Side chains at a nanobody interface with cytidine deaminase

The starting design is a 124-residue nanobody that sits against the N-terminal helix of its target, cytidine deaminase. Its CDR2 loop lies along the helix with support from CDR1, while CDR3 spans the start of the helix and a neighbouring strand. Every structure here, like every gain, loss or neutral effect, is a computational estimate rather than a measurement.

Target sequence: MKEEGLIGAAIEARLKAYAPHSKFKVGAALLTEDGRIFTGCNVENSSYGLSICAERVAVVKAVSEGCTRFTDLVLVADCEGICTPCGACRQVLFEFNQNMNITMLNLRGGKLEATVRELLPEAFELDH

Starting nanobody: QVQLVESGGGLVQAGGSLRLSCAASGFTFSDYYMAWFRRAPGKEREFVAAIYADPSVTFYTDSVKGRFTISRDHAKNTVSLQMNSLRPEDTAVYYCAAISPQYLVDKEEGYDYWGQGTRVTVSA

A model of the two together, with the target as the first chain:
């Protein structure tokens, strides 16, 4: 039931995305250890490096409220494949919890579950 | 002063329908997610359905999917539960509840406000 409640929050957040350029809307719901939910949606900018992904919005909102211990993240997007976090966003999530559970939904019946570590295995190879 | 007042409960035959209503006052209704819980005789209170601030986003426990529909009206500060194809196991006291968006909707511990409940009895 924890996952299903987060899915609903991420779906609601996705509806608020600002994506006039790509039309690609992503919603995120981040669960803290103490049971709070922080949501985010992507915010595009015509200057490419200034766009902010949904999961990063959720993280910065949580940190701004003094919450830094995260256990679960849900991402939702309406796409044919599974939309996963980009490399930069994986690194942002890794900073807080490399064992965080991430559930990624394409709103067409597709689902992928992974930890941050599973999505960013190169972080461990930097110690060669 | 916060109030959640349920109505619409009663006795109905199996296969029948009822519509529950919950009138909310004393808080900013549009800022809250709303839910219905129920308590059957001799059982713990259980989650039934929730509706998010955006009325198009809803969540149901498995046993009621396809039979129950939750809805809300921001202008009237009401939440409703349309219950179709009722079964004897739906017999319970039904509670309206309100929760801040920062908490999971299916965990009763996080709910800020509760109604007094309305009784629904489904006869065989």
């Amino acid at each position: 039931m924890k996952e299903e409640g987060l899915i609903g929050a991420a779906i609601e957040a996705r509806l608020k995305a600002y994506a006039p350029h790509s039309k690609f809307k992503v919603g995120a719901a981040l669960l803290t250890e103490d049971g709070r939910i922080f949501t985010g949606c992507n915010v595009e900018n015509s200057s490419y490096g200034l766009s902010i992904c949904a999961e990063r919005v959720a993280v910065v909102k949580a940190v701004s409220e003094g919450c830094t211990r995260f256990t679960d993240l849900v991402l939702v997007a309406d796409c044919e494949g599974i939309c996963t976090p980009c490399g930069a966003c994986r690194q942002v999530l890794f900073e807080f919890n490399q064992n965080m559970n991430i559930t990624m939904l394409n709103l067409r019946g597709g689902k992928l579950e992974a930890t941050v570590r599973e999505l960013l295995p190169e972080a461990f190879e930097l110690d060669h | 002063q916060v109030q959640l007042v349920e109505s619409g409960g009663g006795l109905v035959q199996a296969g029948g329908s009822l519509r529950l209503s919950c009138a909310a006052s004393g808080f900013t209704f549009s800022d809250y997610y709303m839910a219905w819980f129920r308590r059957a005789p001799g059982k713990e209170r259980e989650f039934v359905a929730a509706i998010y601030a955006d009325p198009s986003v809803t969540f149901y426990t498995d046993s009621v999917k396809g039979r129950f529909t939750i809805s809300r009206d921001h202008a009237k500060n009401t939440v409703s539960l349309q219950m179709n194809s009722l079964r004897p196991e739906d017999t319970a006291v039904y509670y309206c509840a309100a929760i801040s968006p920062q908490y999971l909707v299916d965990k009763e511990e996080g709910y800020d406000y509760w109604g007094q409940g309305t009784r629904v009895t489904v006869s065989a």

Numbering is sequential along each chain, with no antibody scheme applied. The nanobody's Y33, Y52, A53, D54 and V57 gather around target E12, and its F59 rests on target E4. In CDR3, Q102, Y103 and L104 meet the target strand at R36 and I37. Each variant is built on the best design so far, called the reference, and compared with it.

The first variant, F29L in CDR1, comes out behind in the prediction. F29 has no steady contact with the target, yet the leucine version cannot be placed with confidence. Contacts do not explain this, though the ring may help hold the loop in shape.

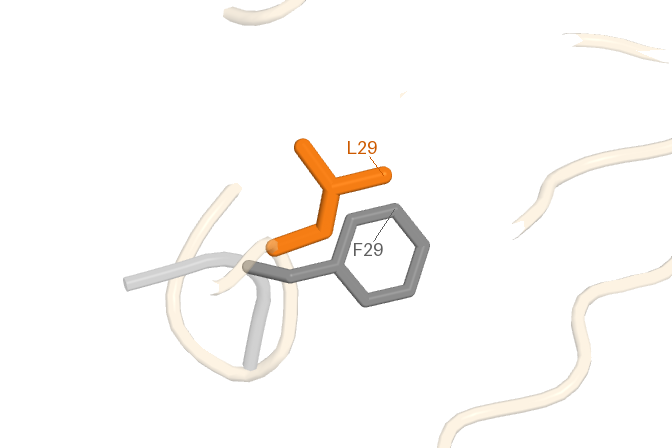
F29L laid onto the reference pose, with the old side chain gray and the new one orange; target residues, blue in close-ups, are too distant to appear here. Dashes in these pictures mark polar contacts in a single prediction; the description keeps to bonds found in a majority of the models.

Together, S56M/L104N are predicted to impair binding. S56 in CDR2 only grazes target L15, whereas L104 in CDR3 nestles among target K2, G5, L6 and I37. The variant has no reliable pose. A polar amide in that largely nonpolar patch is a plausible cause, but the two mutations cannot be separated.

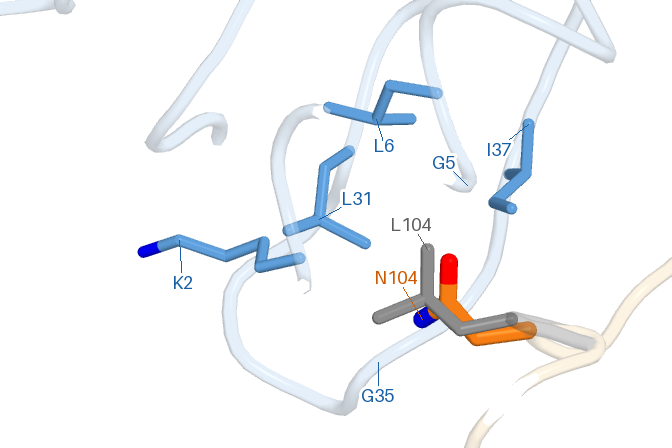
L104N laid onto the reference pose, among target K2, G5, L6, L31, G35 and I37.

F59L, in CDR2, comes out far ahead in the prediction. Where phenylalanine touches target E4, leucine reaches both M1 and E4, and the nanobody's D54 also picks up target L15. The smaller, branched side chain may let CDR2 settle more snugly along the helix. This variant becomes the reference.

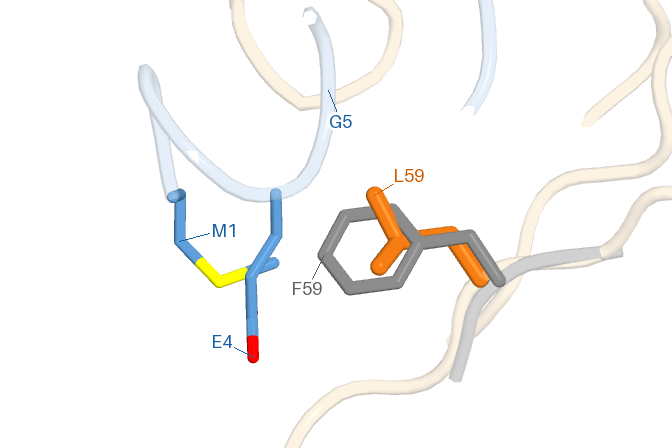
F59L beside target M1, E4 and G5.

With L59A, the nanobody is expected to be a much weaker binder. No dependable pose emerges, and a lone methyl group is probably too short to cover target M1 and E4 as leucine does. Smaller is evidently better only up to a point, and L59 stays.

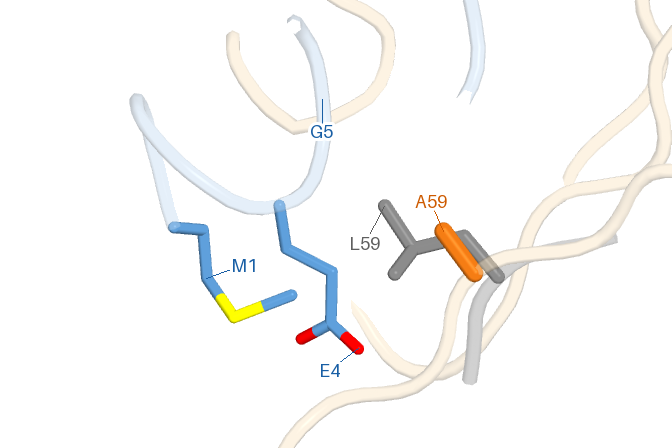
L59A beside target M1, E4 and G5.

The predicted effect of L104R is strongly negative. Arginine keeps the contact with target I37 and adds a hydrogen bond to the backbone of K2, but gives up leucine's close fit against K2, G5 and L6. One polar bond seems a poor return for putting a charge where a compact hydrophobic group sat between helix and strand.

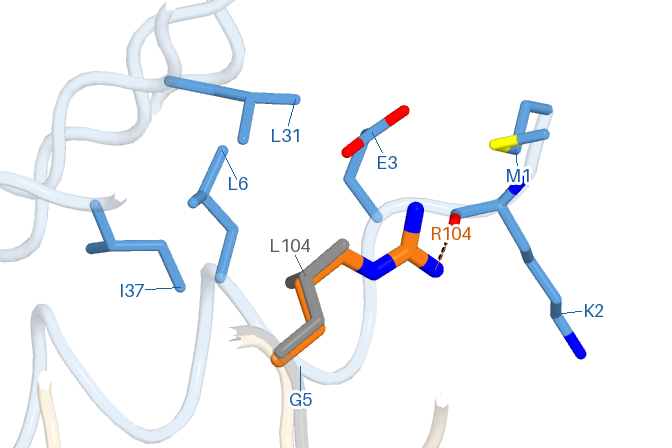
L104R with target residues including K2, G5, L6 and I37.

A double mutation in CDR2, Y52R/L59W, falls far behind in the prediction. In the reference, Y52 lies over target G8, A9 and E12 and hydrogen-bonds to the backbone of G5, while the nanobody's L59 covers target M1 and E4. The variant's placement is uncertain. Losing the tyrosine ring, crowding position 59 with tryptophan, or both could be responsible.

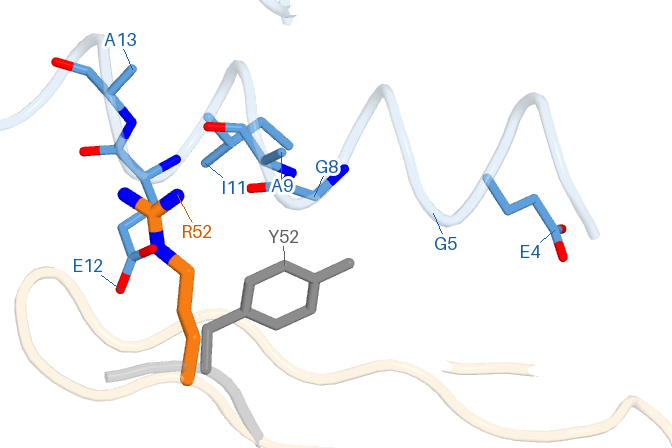
Y52R from the double variant, laid onto the reference pose near target G5, G8, A9 and E12.

Y52F/D106I is predicted to impair binding severely. It removes the hydroxyl that bonds to target G5 and replaces the CDR3 aspartate beside target M1 with a branched hydrocarbon. No trustworthy pose results. The missing hydrogen bond is a reasonable suspect, although neither mutation is tested alone.

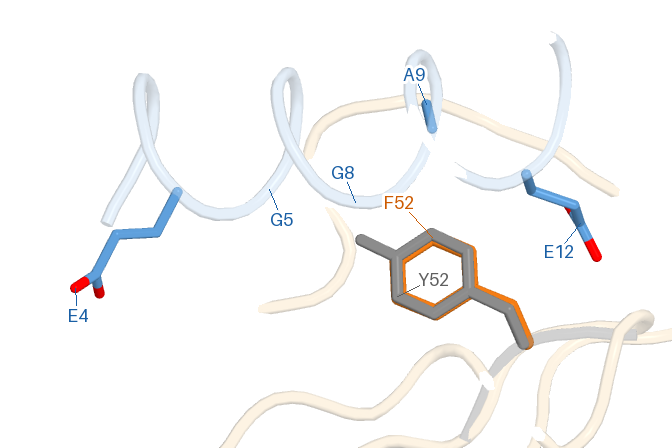
Y52F laid onto the reference pose, near target G5, G8, A9 and E12.

On its own, Y52R is expected to give a far weaker binder, again without a well-defined pose. This mutation is therefore enough to do the damage, which leaves the effect of L59W unknown. The tiny target residues G8 and A9 make a flat stretch of helix that likely suits an aromatic ring better than a flexible, charged chain.

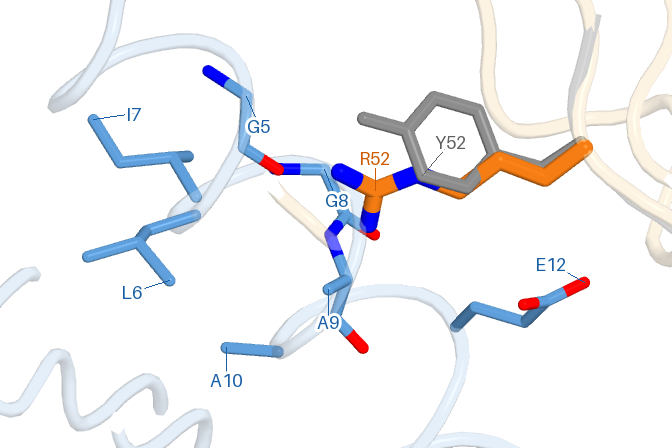
Y52R with target residues including G5, G8, A9 and E12.

For Y33K in CDR1, the predicted effect is negative. Tyrosine leans on target E12 and hydrogen-bonds to it. Lysine could in principle pair with that acid, but in the model it merely brushes target I37, and the nanobody's D54 loses touch with target L15. An opposite charge nearby does not guarantee a salt bridge.

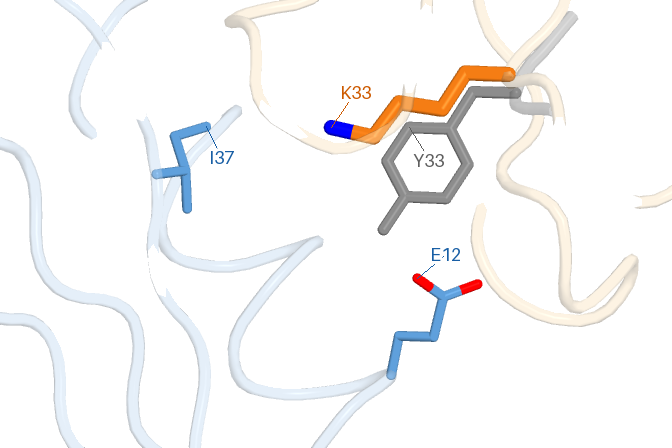
Y33K with target E12 and I37.

D106H, in CDR3, is predicted to improve binding. Aspartate touches only target M1, while histidine lies against both M1 and K2. Its ring may offer a broader surface to those two long side chains, apparently worth more than a negative charge near the lysine. The reference now carries F59L/D106H.

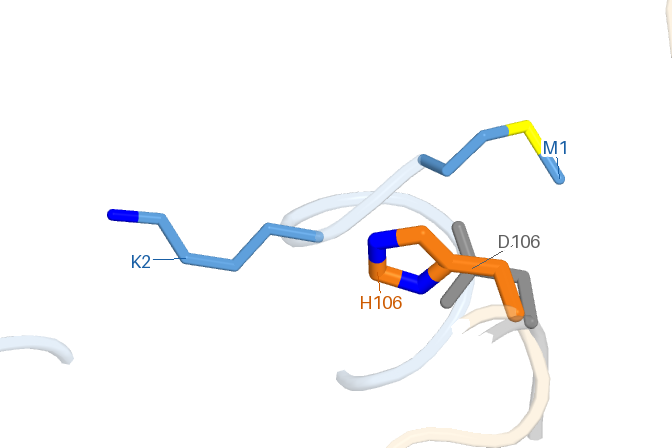
D106H beside target M1 and K2.

In CDR2, D54I comes out far behind in the prediction. The backbone hydrogen bond and contact with target E12 both survive, and isoleucine touches target L15 as well, so the contacts do not account for the drop. Perhaps a hydrophobic side chain that branches close to the backbone suits this part of the loop poorly.

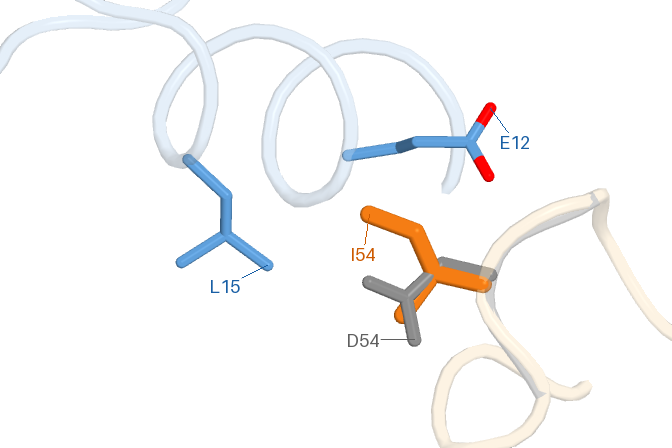
D54I beside target E12 and L15.

A53R/D54E has a positive predicted effect. Both positions keep their backbone hydrogen bonds to target E12. R53 now also lies against E12 and forms a salt bridge with it, despite approaching the like charge of target K16, and E54 reaches target L15 while remaining acidic. Either mutation or both may supply the gain, though D54I suggests that touching L15 is not sufficient. Both join the reference.

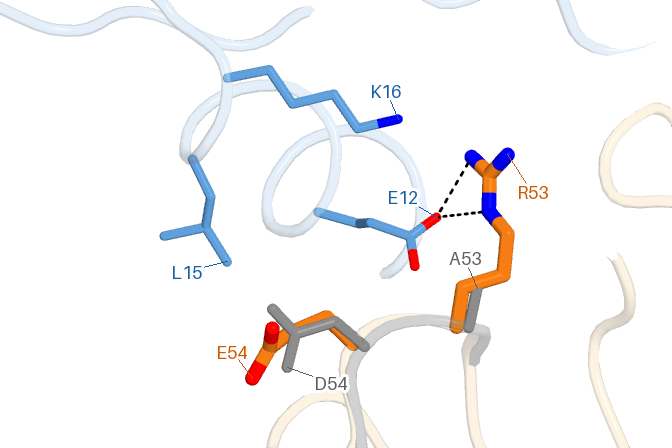
A53R/D54E with target E12, L15 and K16.

V57Y, also in CDR2, is expected to make a weaker binder. Valine sits against target G8 and E12; tyrosine meets G8 and I11 and hydrogen-bonds to the backbone of E4. Meanwhile the nanobody's Y52, E54 and L104 lose their respective contacts with target A9, L15 and G5. The larger ring seems to win its bond by disturbing the fit along the helix.

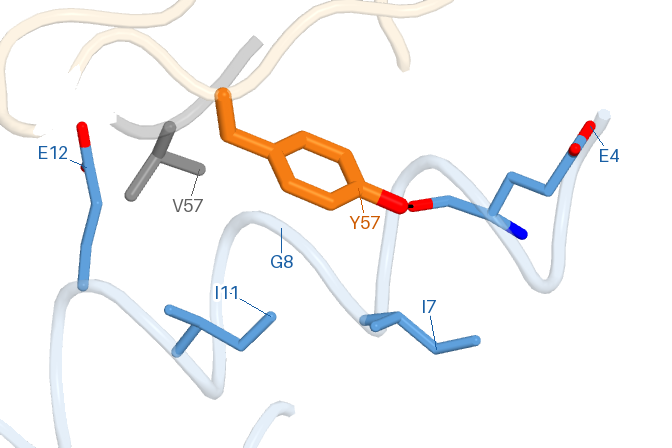
V57Y with target E4, I7, G8, I11 and E12.

The prediction puts L59K far behind the reference. Lysine forms a salt bridge with target E4, but the nanobody's framework residue K65 loses its own bridge to that acid. Target M1 also loses contact with nanobody positions 47, 59 and 106. The mutation appears to swap one ion pair for another while breaking up the cluster around the methionine.

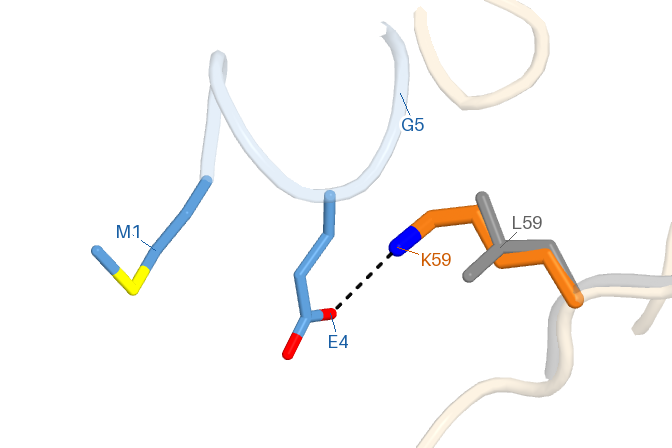
L59K beside target M1, E4 and G5.

Y33F leaves predicted binding about the same. Without the hydroxyl, the hydrogen bond to target E12 disappears and the ring only skims that residue. Read alongside Y33K, this suggests that the aromatic ring matters more than the bond, at least with the nanobody's R53 now engaging E12. The reference keeps Y33.

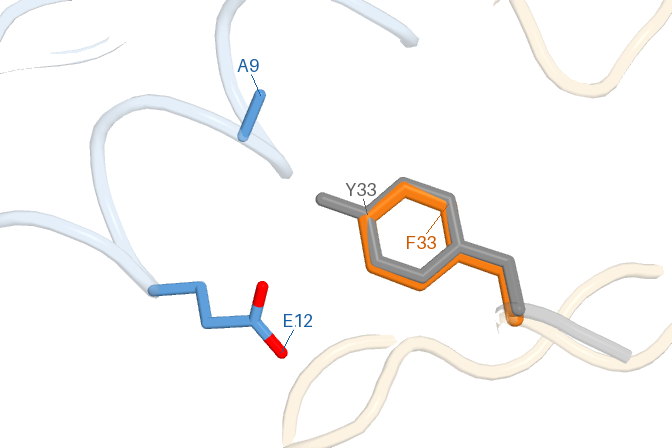
Y33F with target A9 and E12.

The predicted effect of Q102E, in CDR3, is neutral. The backbone-to-backbone hydrogen bond with target I37 persists, and glutamate adds a salt bridge to target R36, while the nanobody's Y52 loses contact with target E12. These changes may cancel, or the new ion pair may barely repay the cost of shedding water. Q102 stays.

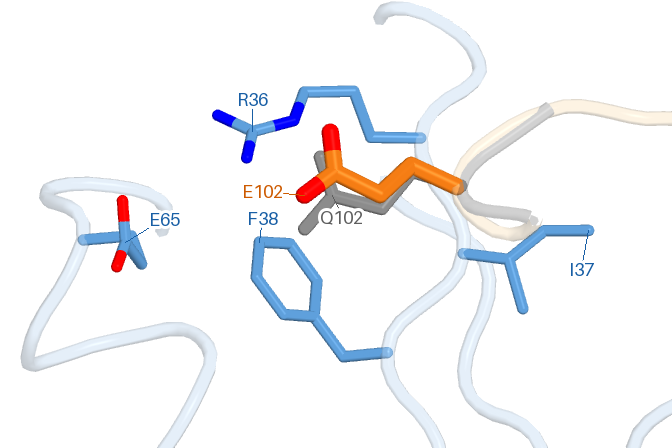
Q102E with target R36, I37, F38 and E65.

The best design overall carries A53R/D54E/F59L/D106H. It comes out far ahead of the start in the prediction, and its interface is modelled with confidence.

Final nanobody: QVQLVESGGGLVQAGGSLRLSCAASGFTFSDYYMAWFRRAPGKEREFVAAIYREPSVTLYTDSVKGRFTISRDHAKNTVSLQMNSLRPEDTAVYYCAAISPQYLVHKEEGYDYWGQGTRVTVSA

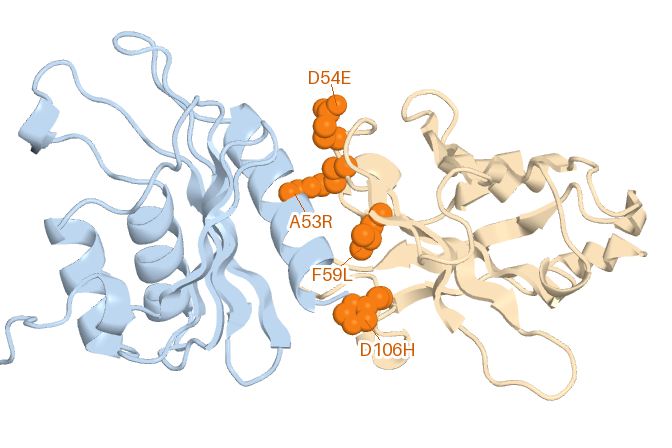
The whole final complex, with the target pale blue, the nanobody pale orange and the side chains that differ from the start as orange spheres.

Against this target, the predictions favor a close, mostly nonpolar fit at the start of the helix. Leucine at nanobody position 59 does better than phenylalanine, alanine or lysine, and joins F47 and H106 around target M1. A second leucine, at 104, fills the space between the helix and target I37, while position 102 holds the strand through its backbone and accepts glutamine or glutamate. Along the helix, they favor tyrosine at 52 over target G8 and A9, a compact valine at 57, an aromatic ring at 33, and the R53/E54 pair beside target E12.

The predictions argue against positive charges at nanobody positions 33, 52, 59 and 104, a bulky ring at 57, isoleucine at 54, and trading F29 for leucine even though it lies outside the interface. They also give little reward for a new hydrogen bond or salt bridge when it comes at the expense of the existing fit.